Swaps in a minibinder against a Desulfurococcus Roadblock/LAMTOR2 domain-containing protein

Target sequence: MATSGFEKVIIRPIDKELAYALLYDIVTLASNMKGLVVAGRGPAANEVSVIWSDRGLFGGGARVTLRIRSEVKTDDSLAMLFESDVFKARIEYRLVPVFYALHISVRASCEGGNLALCSRFLDSFVKGLEEALKKPIQPMIKPPKPAPQAAKPVEAVVKPPEAPKPAAPPAPQPPPPPRQVQPEKPAPQEKEAVDVTKLFDEVSVAMMLLNSDLVAAGEMTPPWEINNLLSKAREKKGVLSQYRMGMISVKDRDETTDLVIFVNRNGDPLGFFGKLEGNIVKGLSNDIASVEKTLTSKEVSYRIWGVKQLVVS

Starting binder: HDDDRDRERRRKIEELFEQIDEMERRNGDDEDRIDAAREVLDLLERAIERMRDRERRRRFRRRD

Here is the predicted structure of the unmutated complex.
């Protein structure tokens, strides 16, 4: 059974009981979320039918009709079940008050169907949920009190039935060593001849990333310098030398920064492209100073990718 | 001309969605592949947003 999913924590200065009630009152919640159109109410107050428009990727894309049902689980947890003809999904919530805020742990998963479309929906839904929780929305219904026996099927959370994977112990043996990595076609190996300005494109970066291997990951907490990141890449030059070049993706928690720094096999900067404080920025290695103060003022996470193939626009 | 470029770019974006779907079927529990897919989805959303902004500006210009 194929699955995919993600986890996220939403932190809001909101009362736990208010958040719990909003998550249960799916009709009210969905009515305040961008990208969803309430198409009908279900027979129960905790059920709604919505139309999610992918915006057709291009204005005329697919529209998915979903049925969403919120279920209480415990005093501090709920689940949302999503069903459509195209995919099925689930989000589990845990609400934990931590001092002056509420931590809403979100575990979203696709349970069948078109996983790519499901993943896009779940990402959109969770982003819309986070934005909706910033509004002063009043729930219209009260969640029922969880039954004390709600735990009896809780052990079903860990289902004993396994994927039916009988047989085939790891047989395929030593995979043919030489995959496709030998000196095959004389790929463009002029490493320093790469014109990175032709990589300043989201589609090109995405295509390269799909074939990249993760080399390192970590976080940076101010104060830091871009040289701190470059040092992390240089520490991995023994690994990066096996690739065409490297990419360091950098993101902050506020999602206003999502930047890629291109580096050569030695970890030296070639240029950058991405989003910084909501604006698209790009430049060559000698332009890095123009973004350094803004970028290094943020707490960020980073990933260093080994790029196997260059993709120009 | 511009329509041909936009059509080609839309096709590449659709191809990337299909590749993500195939990658999930093939490597559904590979954490590094899941990380790559999430980053690709973020990039694709950004690319789609920029295409929509350009199309909106072209329609506005044509009305003038």
């Amino acid at each position: 059974m194929a699955t995919s999913g993600f986890e996220k924590v939403i932190i809001r200065p909101i009362d736990k009981e208010l958040a719990y009630a909003l998550l249960y009152d799916i009709v009210t919640l969905a009515s305040n979320m961008k990208g969803l159109v309430v198409a009908g109410r279900g027979p129960a107050a905790n059920e709604v039918s919505v139309i999610w428009s992918d915006r057709g990727l291009f204005g005329g894309g697919a529209r998915v009709t979903l049925r969403i049902r919120s279920e209480v689980k415990t005093d501090d947890s709920l689940a949302m079940l999503f069903e459509s003809d195209v995919f099925k999904a689930r989000i589990e919530y845990r609400l934990v008050p931590v001092f002056y805020a509420l931590h809403i742990s979100v575990r979203a998963s696709c349970e069948g169907g078109n996983l790519a479309l499901c993943s896009r929906f779940l990402d959109s839904f969770v982003k819309g949920l986070e934005e909706a929780l910033k509004k002063p929305i009043q729930p219209m219904i009260k969640p029922p009190k969880p039954a004390p026996q709600a735990a009896k099927p809780v052990e079903a959370v860990v289902k004993p039935p396994e994927a039916p994977k009988p047989a085939a112990p790891p047989a395929p043996q030593p995979p043919p060593p030489p995959r496709q990595v030998q000196p095959e076609k004389p790929a463009p190996q002029e490493k320093e001849a790469v014109d990175v300005t032709k990589l300043f494109d989201e589609v090109s970066v995405a295509m390269m990333l799909l074939n990249s291997d993760l080399v390192a990951a970590g976080e940076m907490t101010p104060p830091w310098e871009i040289n701190n990141l470059l040092s992390k890449a240089r520490e991995k030059k023994g690994v990066l030398s096996q690739y065409r070049m490297g990419m360091i993706s950098v993101k902050d928690r506020d999602e206003t920064t999502d930047l890629v720094i291109f580096v050569n096999r030695n970890g030296d900067p070639l240029g950058f492209f991405g989003k910084l404080e909501g604006n698209i920025v790009k430049g060559l290695s000698n332009d890095i100073a123009s973004v350094e103060k803004t970028l290094t003022s943020k707490e960020v996470s980073y990933r260093i990718w080994g790029v196997k193939q260059l993709v120009v626009s | 001309h511009d329509d041909d470029r936009d059509r080609e770019r839309r096709r590449k974006i659709e191809e990337l969605f299909e590749q993500i779907d195939e990658m999930e079927r093939r490597n559904g529990d590979d954490e590094d592949r899941i990380d790559a897919a999430r980053e690709v989805l973020d990039l694709l959303e950004r690319a789609i947003e920029r295409m929509r902004d350009r199309e909106r500006r072209r329609r506005f210009r044509r009305r003038d």

Nothing here was measured: every structure and every effect on binding is a prediction.

Round 1. Relative to the starting design, L44E made the binder a far poorer predicted binder. L44, on binder helix 2, had only grazed the target's A206, yet with glutamate the complex could not be modelled reliably. A charge may have been hard to accommodate beside that nonpolar spot. The starting design remained the reference, meaning the best so far.

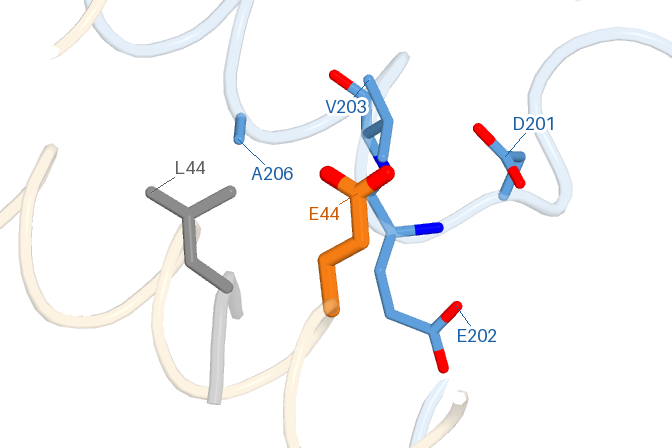
L44E laid onto the earlier pose by target D201, E202, V203 and A206, with the old side chain gray, the new one orange and target residues blue. Each close-up shows one of several predicted models, with close polar atoms joined by dashes; only those that persist from model to model count as bonds in the text.

Round 2. As a variant of the reference, D35K was a weaker binder in the model. D35, on helix 2, had formed a salt bridge with the target's R303, whereas lysine set a positive charge against that arginine. The pose shifted and binder E39 paired with R303 instead, but this apparently did not offset the repulsion. D35 was retained.

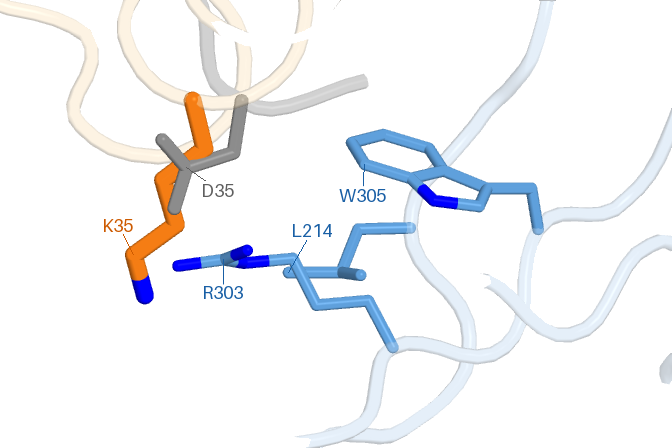
D35K with target L214, R303 and W305.

Round 3. The Q19L variant showed much poorer predicted binding and was dropped. Q19, on helix 1, had rested against the target's L210, and with leucine no dependable pose emerged. Leucine would normally suit such a neighbor, so the contacts left this unexplained.

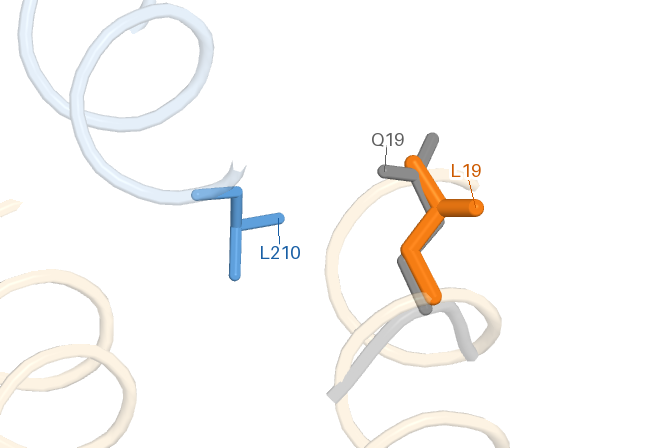
Q19L laid onto the earlier pose beside target L210.

Round 4. A36Q was likely an improvement, and it became the reference. Alanine at this helix 2 position had simply leaned on the target's W305. Glutamine kept that contact and added hydrogen bonds to the target backbone at L209, L210 and S212. Those bonds plausibly outweighed what was lost as the pose shifted, including the salt bridge from binder R46 to target E202.

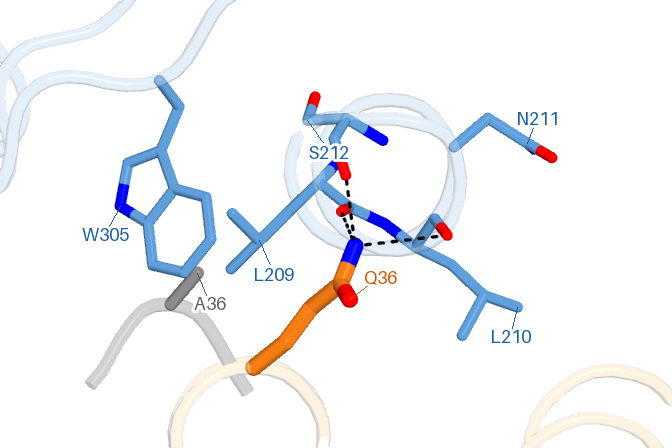
A36Q with target L209, L210, S212 and W305.

Round 5. Relative to the reference, E24L gave a better predicted binder and was carried forward. E24, on helix 1, had no consistent partner, and leucine only brushed the target's V38. The pose moved, and binder K12 left target V203. Removing a charge near a hydrophobic strand may have helped, though so faint a contact explained little.

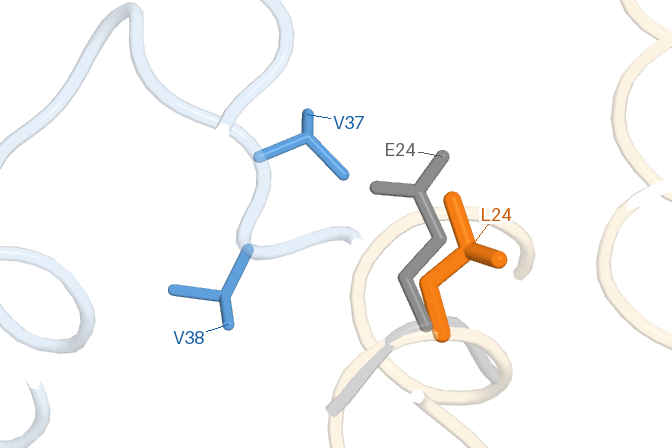
E24L near target V37 and V38, with the old binder laid onto the new pose.

Round 6. R9K/F17P/Q36L was predicted to be a much weaker binder and was discarded. On helix 1, K9 kept the arginine's salt bridge to target D201 and its contact with V203, and P17 touched target L57 as phenylalanine had. L36 lay against target L209 and W305, but its side chain could not make glutamine's hydrogen bonds. That loss and a helix-disrupting proline were both plausible causes, and the round could not separate them.

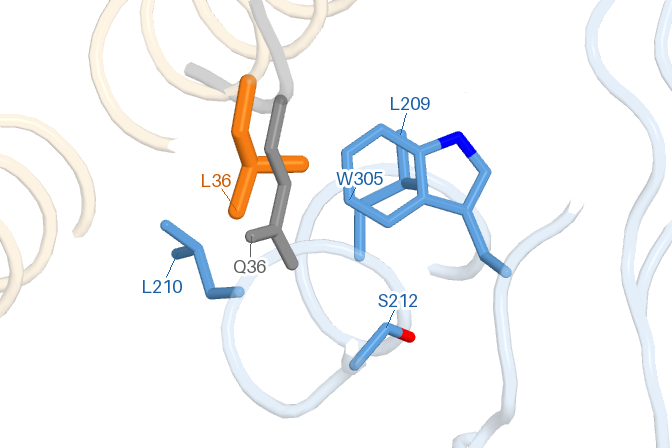
Q36L with target L209, L210, S212 and W305.

Round 7. The E18G/L43W variant showed better computed binding and took over as the reference. Position 18, on helix 1, had no lasting target contact before or after. On helix 2, L43 had sat against target E202, V205 and A206, and tryptophan kept these while reaching L209, L259, V260, F273 and G274. The pose shifted, bringing binder R46 against target D258. A large ring filling a mostly hydrophobic pocket was the natural explanation, but neither swap was tried alone.

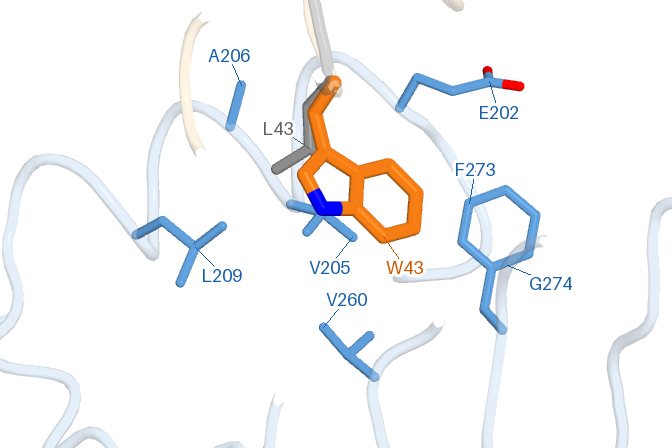
L43W among target E202, V205, A206, L209, V260, F273 and G274, with the old binder laid onto the new pose.

Round 8. L24Y/Q36I/R46Y was likely a setback, so the reference stood. Y24 reached target G40, where leucine had lacked a regular partner. I36 touched target L210 and W305 but gave up the backbone hydrogen bonds. Y46 hydrogen-bonded to target D258 and touched K275, at the cost of arginine's salt bridge to D258. As the pose moved, binder D32 and R33 also lost their hold on target S212, D213 and L214. Trading polar anchors for packing may have hurt, though no single swap could be blamed.

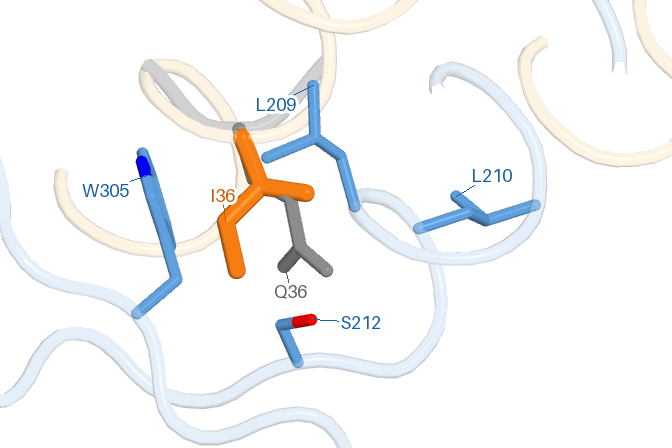
Q36I with target L209, L210, S212 and W305, with the old binder laid onto the new pose.

Round 9. F17W/I20A/L41M made the binder a better one in the prediction, and all three swaps were kept. In the reference, neither F17 on helix 1 nor L41 on helix 2 had a stable contact. W17 now lay against the target's L57 and M41 against its V37, while A20 skimmed L210 as isoleucine had. Binder L16 gained target L210, M23 and Q36 lost their contacts with it, and W43 left target L209. Wider hydrophobic coverage may have supplied the gain, but the credit belonged to the set.

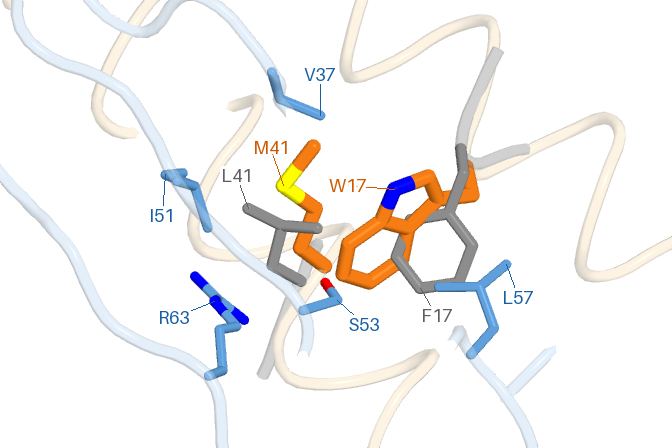
F17W and L41M near target V37, I51, S53, L57 and R63, with the old binder laid onto the new pose.

Round 10. As a variant of the reference, A20P was a far weaker predicted binder and was rejected. A20 had lightly touched target L210, while proline lightly touched V38. Binder D21 gained target V38, and L16 came away from L210. Proline lacks the backbone NH that a helix needs for hydrogen bonding, so it probably strained helix 1.

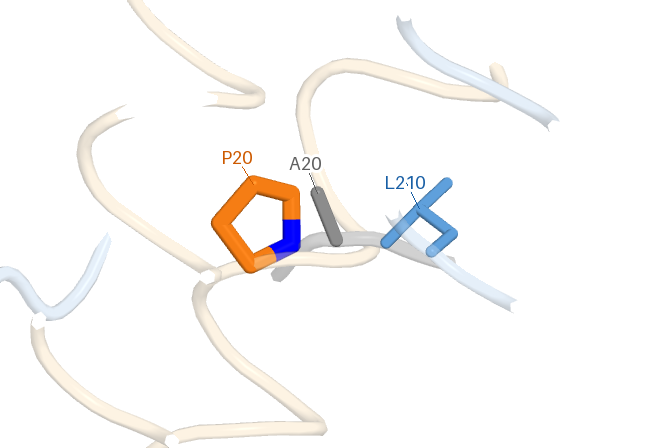
A20P beside target L210.

Round 11. The V40A variant showed essentially unchanged predicted binding and was not adopted. V40, on helix 2, had contacted target A206, L209 and L210, and alanine lost only L209. Binder A20 and M23 settled against L210 as Q19 left it, perhaps compensating for the smaller side chain.

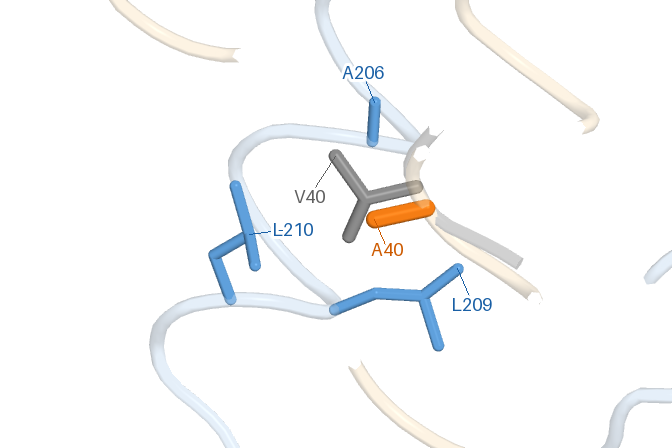
V40A with target A206, L209 and L210.

Round 12. R7D/I13V was likely a wash, and the reference stayed. Both sites were on helix 1, and position 7 engaged nothing consistently with either charge. I13 had touched target F58 and V203, while the shorter valine kept only F58. Binder M51 also reached F58 and R25 hydrogen-bonded to target S31, which may have balanced the loss.

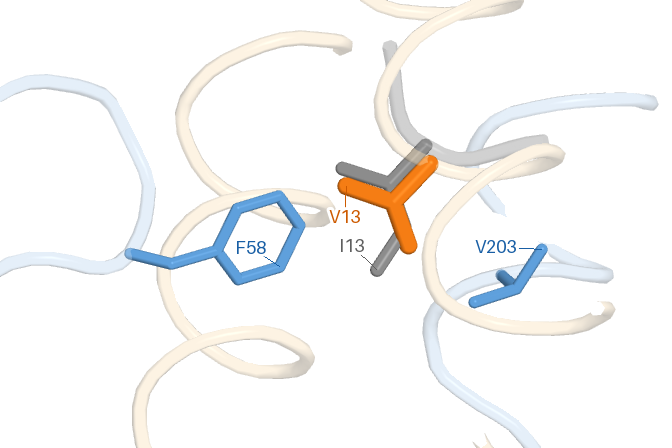
I13V with target F58 and V203.

Round 13. Relative to the reference, E55A gave an equivalent predicted binder and was not kept. Neither side chain at this helix 2 position had a steady target partner, which probably explained the indifference. A hydrogen bond from binder R25 to target S31 appeared without evident benefit.

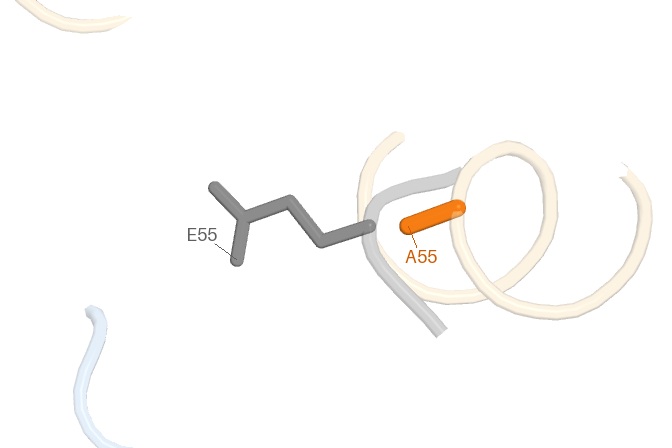
E55A, with no target residue close enough to draw.

Round 14. K12R/D35A/R38F was modelled as an equally effective binder, leaving the reference in place. On helix 1, K12 had rested on target M207, whereas arginine only grazed it and V203. On helix 2, R38 had brushed target A39, R63 and T65, and phenylalanine brushed R55. The pose shifted and binder E45 lost its salt bridge to target R63. A35 gave up the bridge to target R303, but binder E39 took it over. This suggested that lysine's charge, more than the missing aspartate, had been the trouble in round 2.

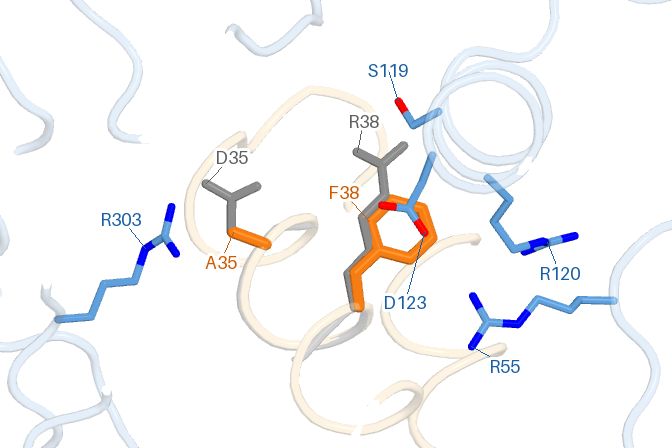
R38F and D35A with target R55, S119, R120, D123 and R303, with the old binder laid onto the new pose.

Round 15. The E55A/R56E variant showed about the same computed binding and was set aside. Neither helix 2 position held a target contact before or after, and the only gain was binder D35 packing against target R303. Charge on this stretch seemed to matter little.

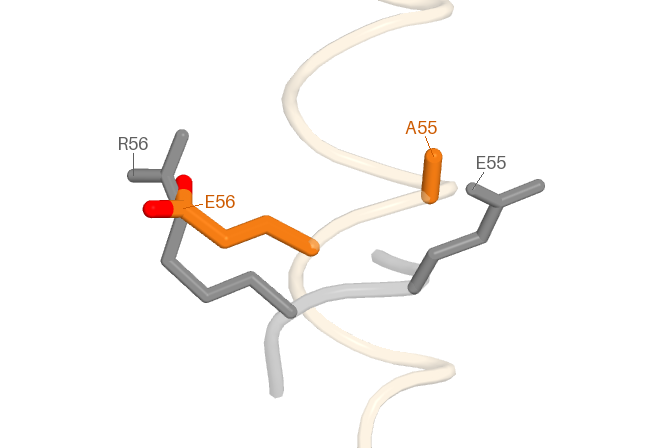
E55A and R56E, with no target residue close enough to draw.

Round 16. D21Q was likely neutral and was not taken up. D21, on helix 1, had lain against target V37, while glutamine just reached S31. The pose shifted, and binder R10, I13 and E14 all left target F58 at no apparent cost, so those contacts may have contributed little.

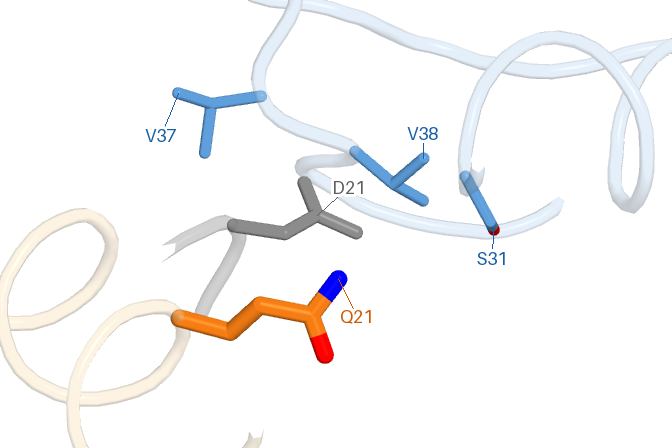
D21Q with target S31, V37 and V38.

The best design overall came from round 9. It carried F17W/E18G/I20A/E24L/A36Q/L41M/L43W, had a confidently modelled interface, and was predicted to bind far better than the start.

Final binder: HDDDRDRERRRKIEELWGQADEMLRRNGDDEDRIDQAREVMDWLERAIERMRDRERRRRFRRRD

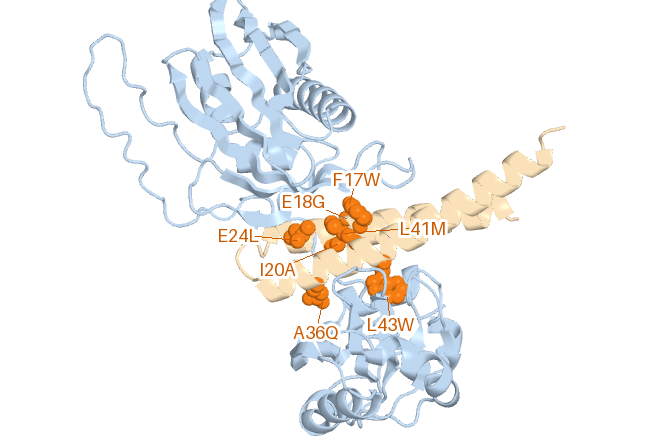
The whole final complex, with the target pale blue, the binder pale orange and the side chains that differ from the start as orange spheres.

The predictions favored a binder that covered the target's helix from E202 to L210, with polar anchors around it. Binder position 36 did best with glutamine, which hydrogen-bonded to the target backbone at L209 and S212 beside W305. Position 43 appeared to suit a large aromatic reaching toward target V260 and F273. Hydrophobic side chains at binder positions 17, 24 and 41 met target L57, A39 and V37, although only L24 was shown to help on its own. Binder R46 paired with target D258, and position 35 suited an acidic or small neutral residue opposite target R303.

The models also favored keeping binder Q19 and L44, and argued against leucine at 19, glutamate at 44, lysine at 35 and proline within helix 1. Both variants with a hydrophobic replacement for Q36 fared worse, though each carried other swaps. Binder positions 7, 13, 21, 40, 55 and 56 tolerated the changes tried, with no predicted gain.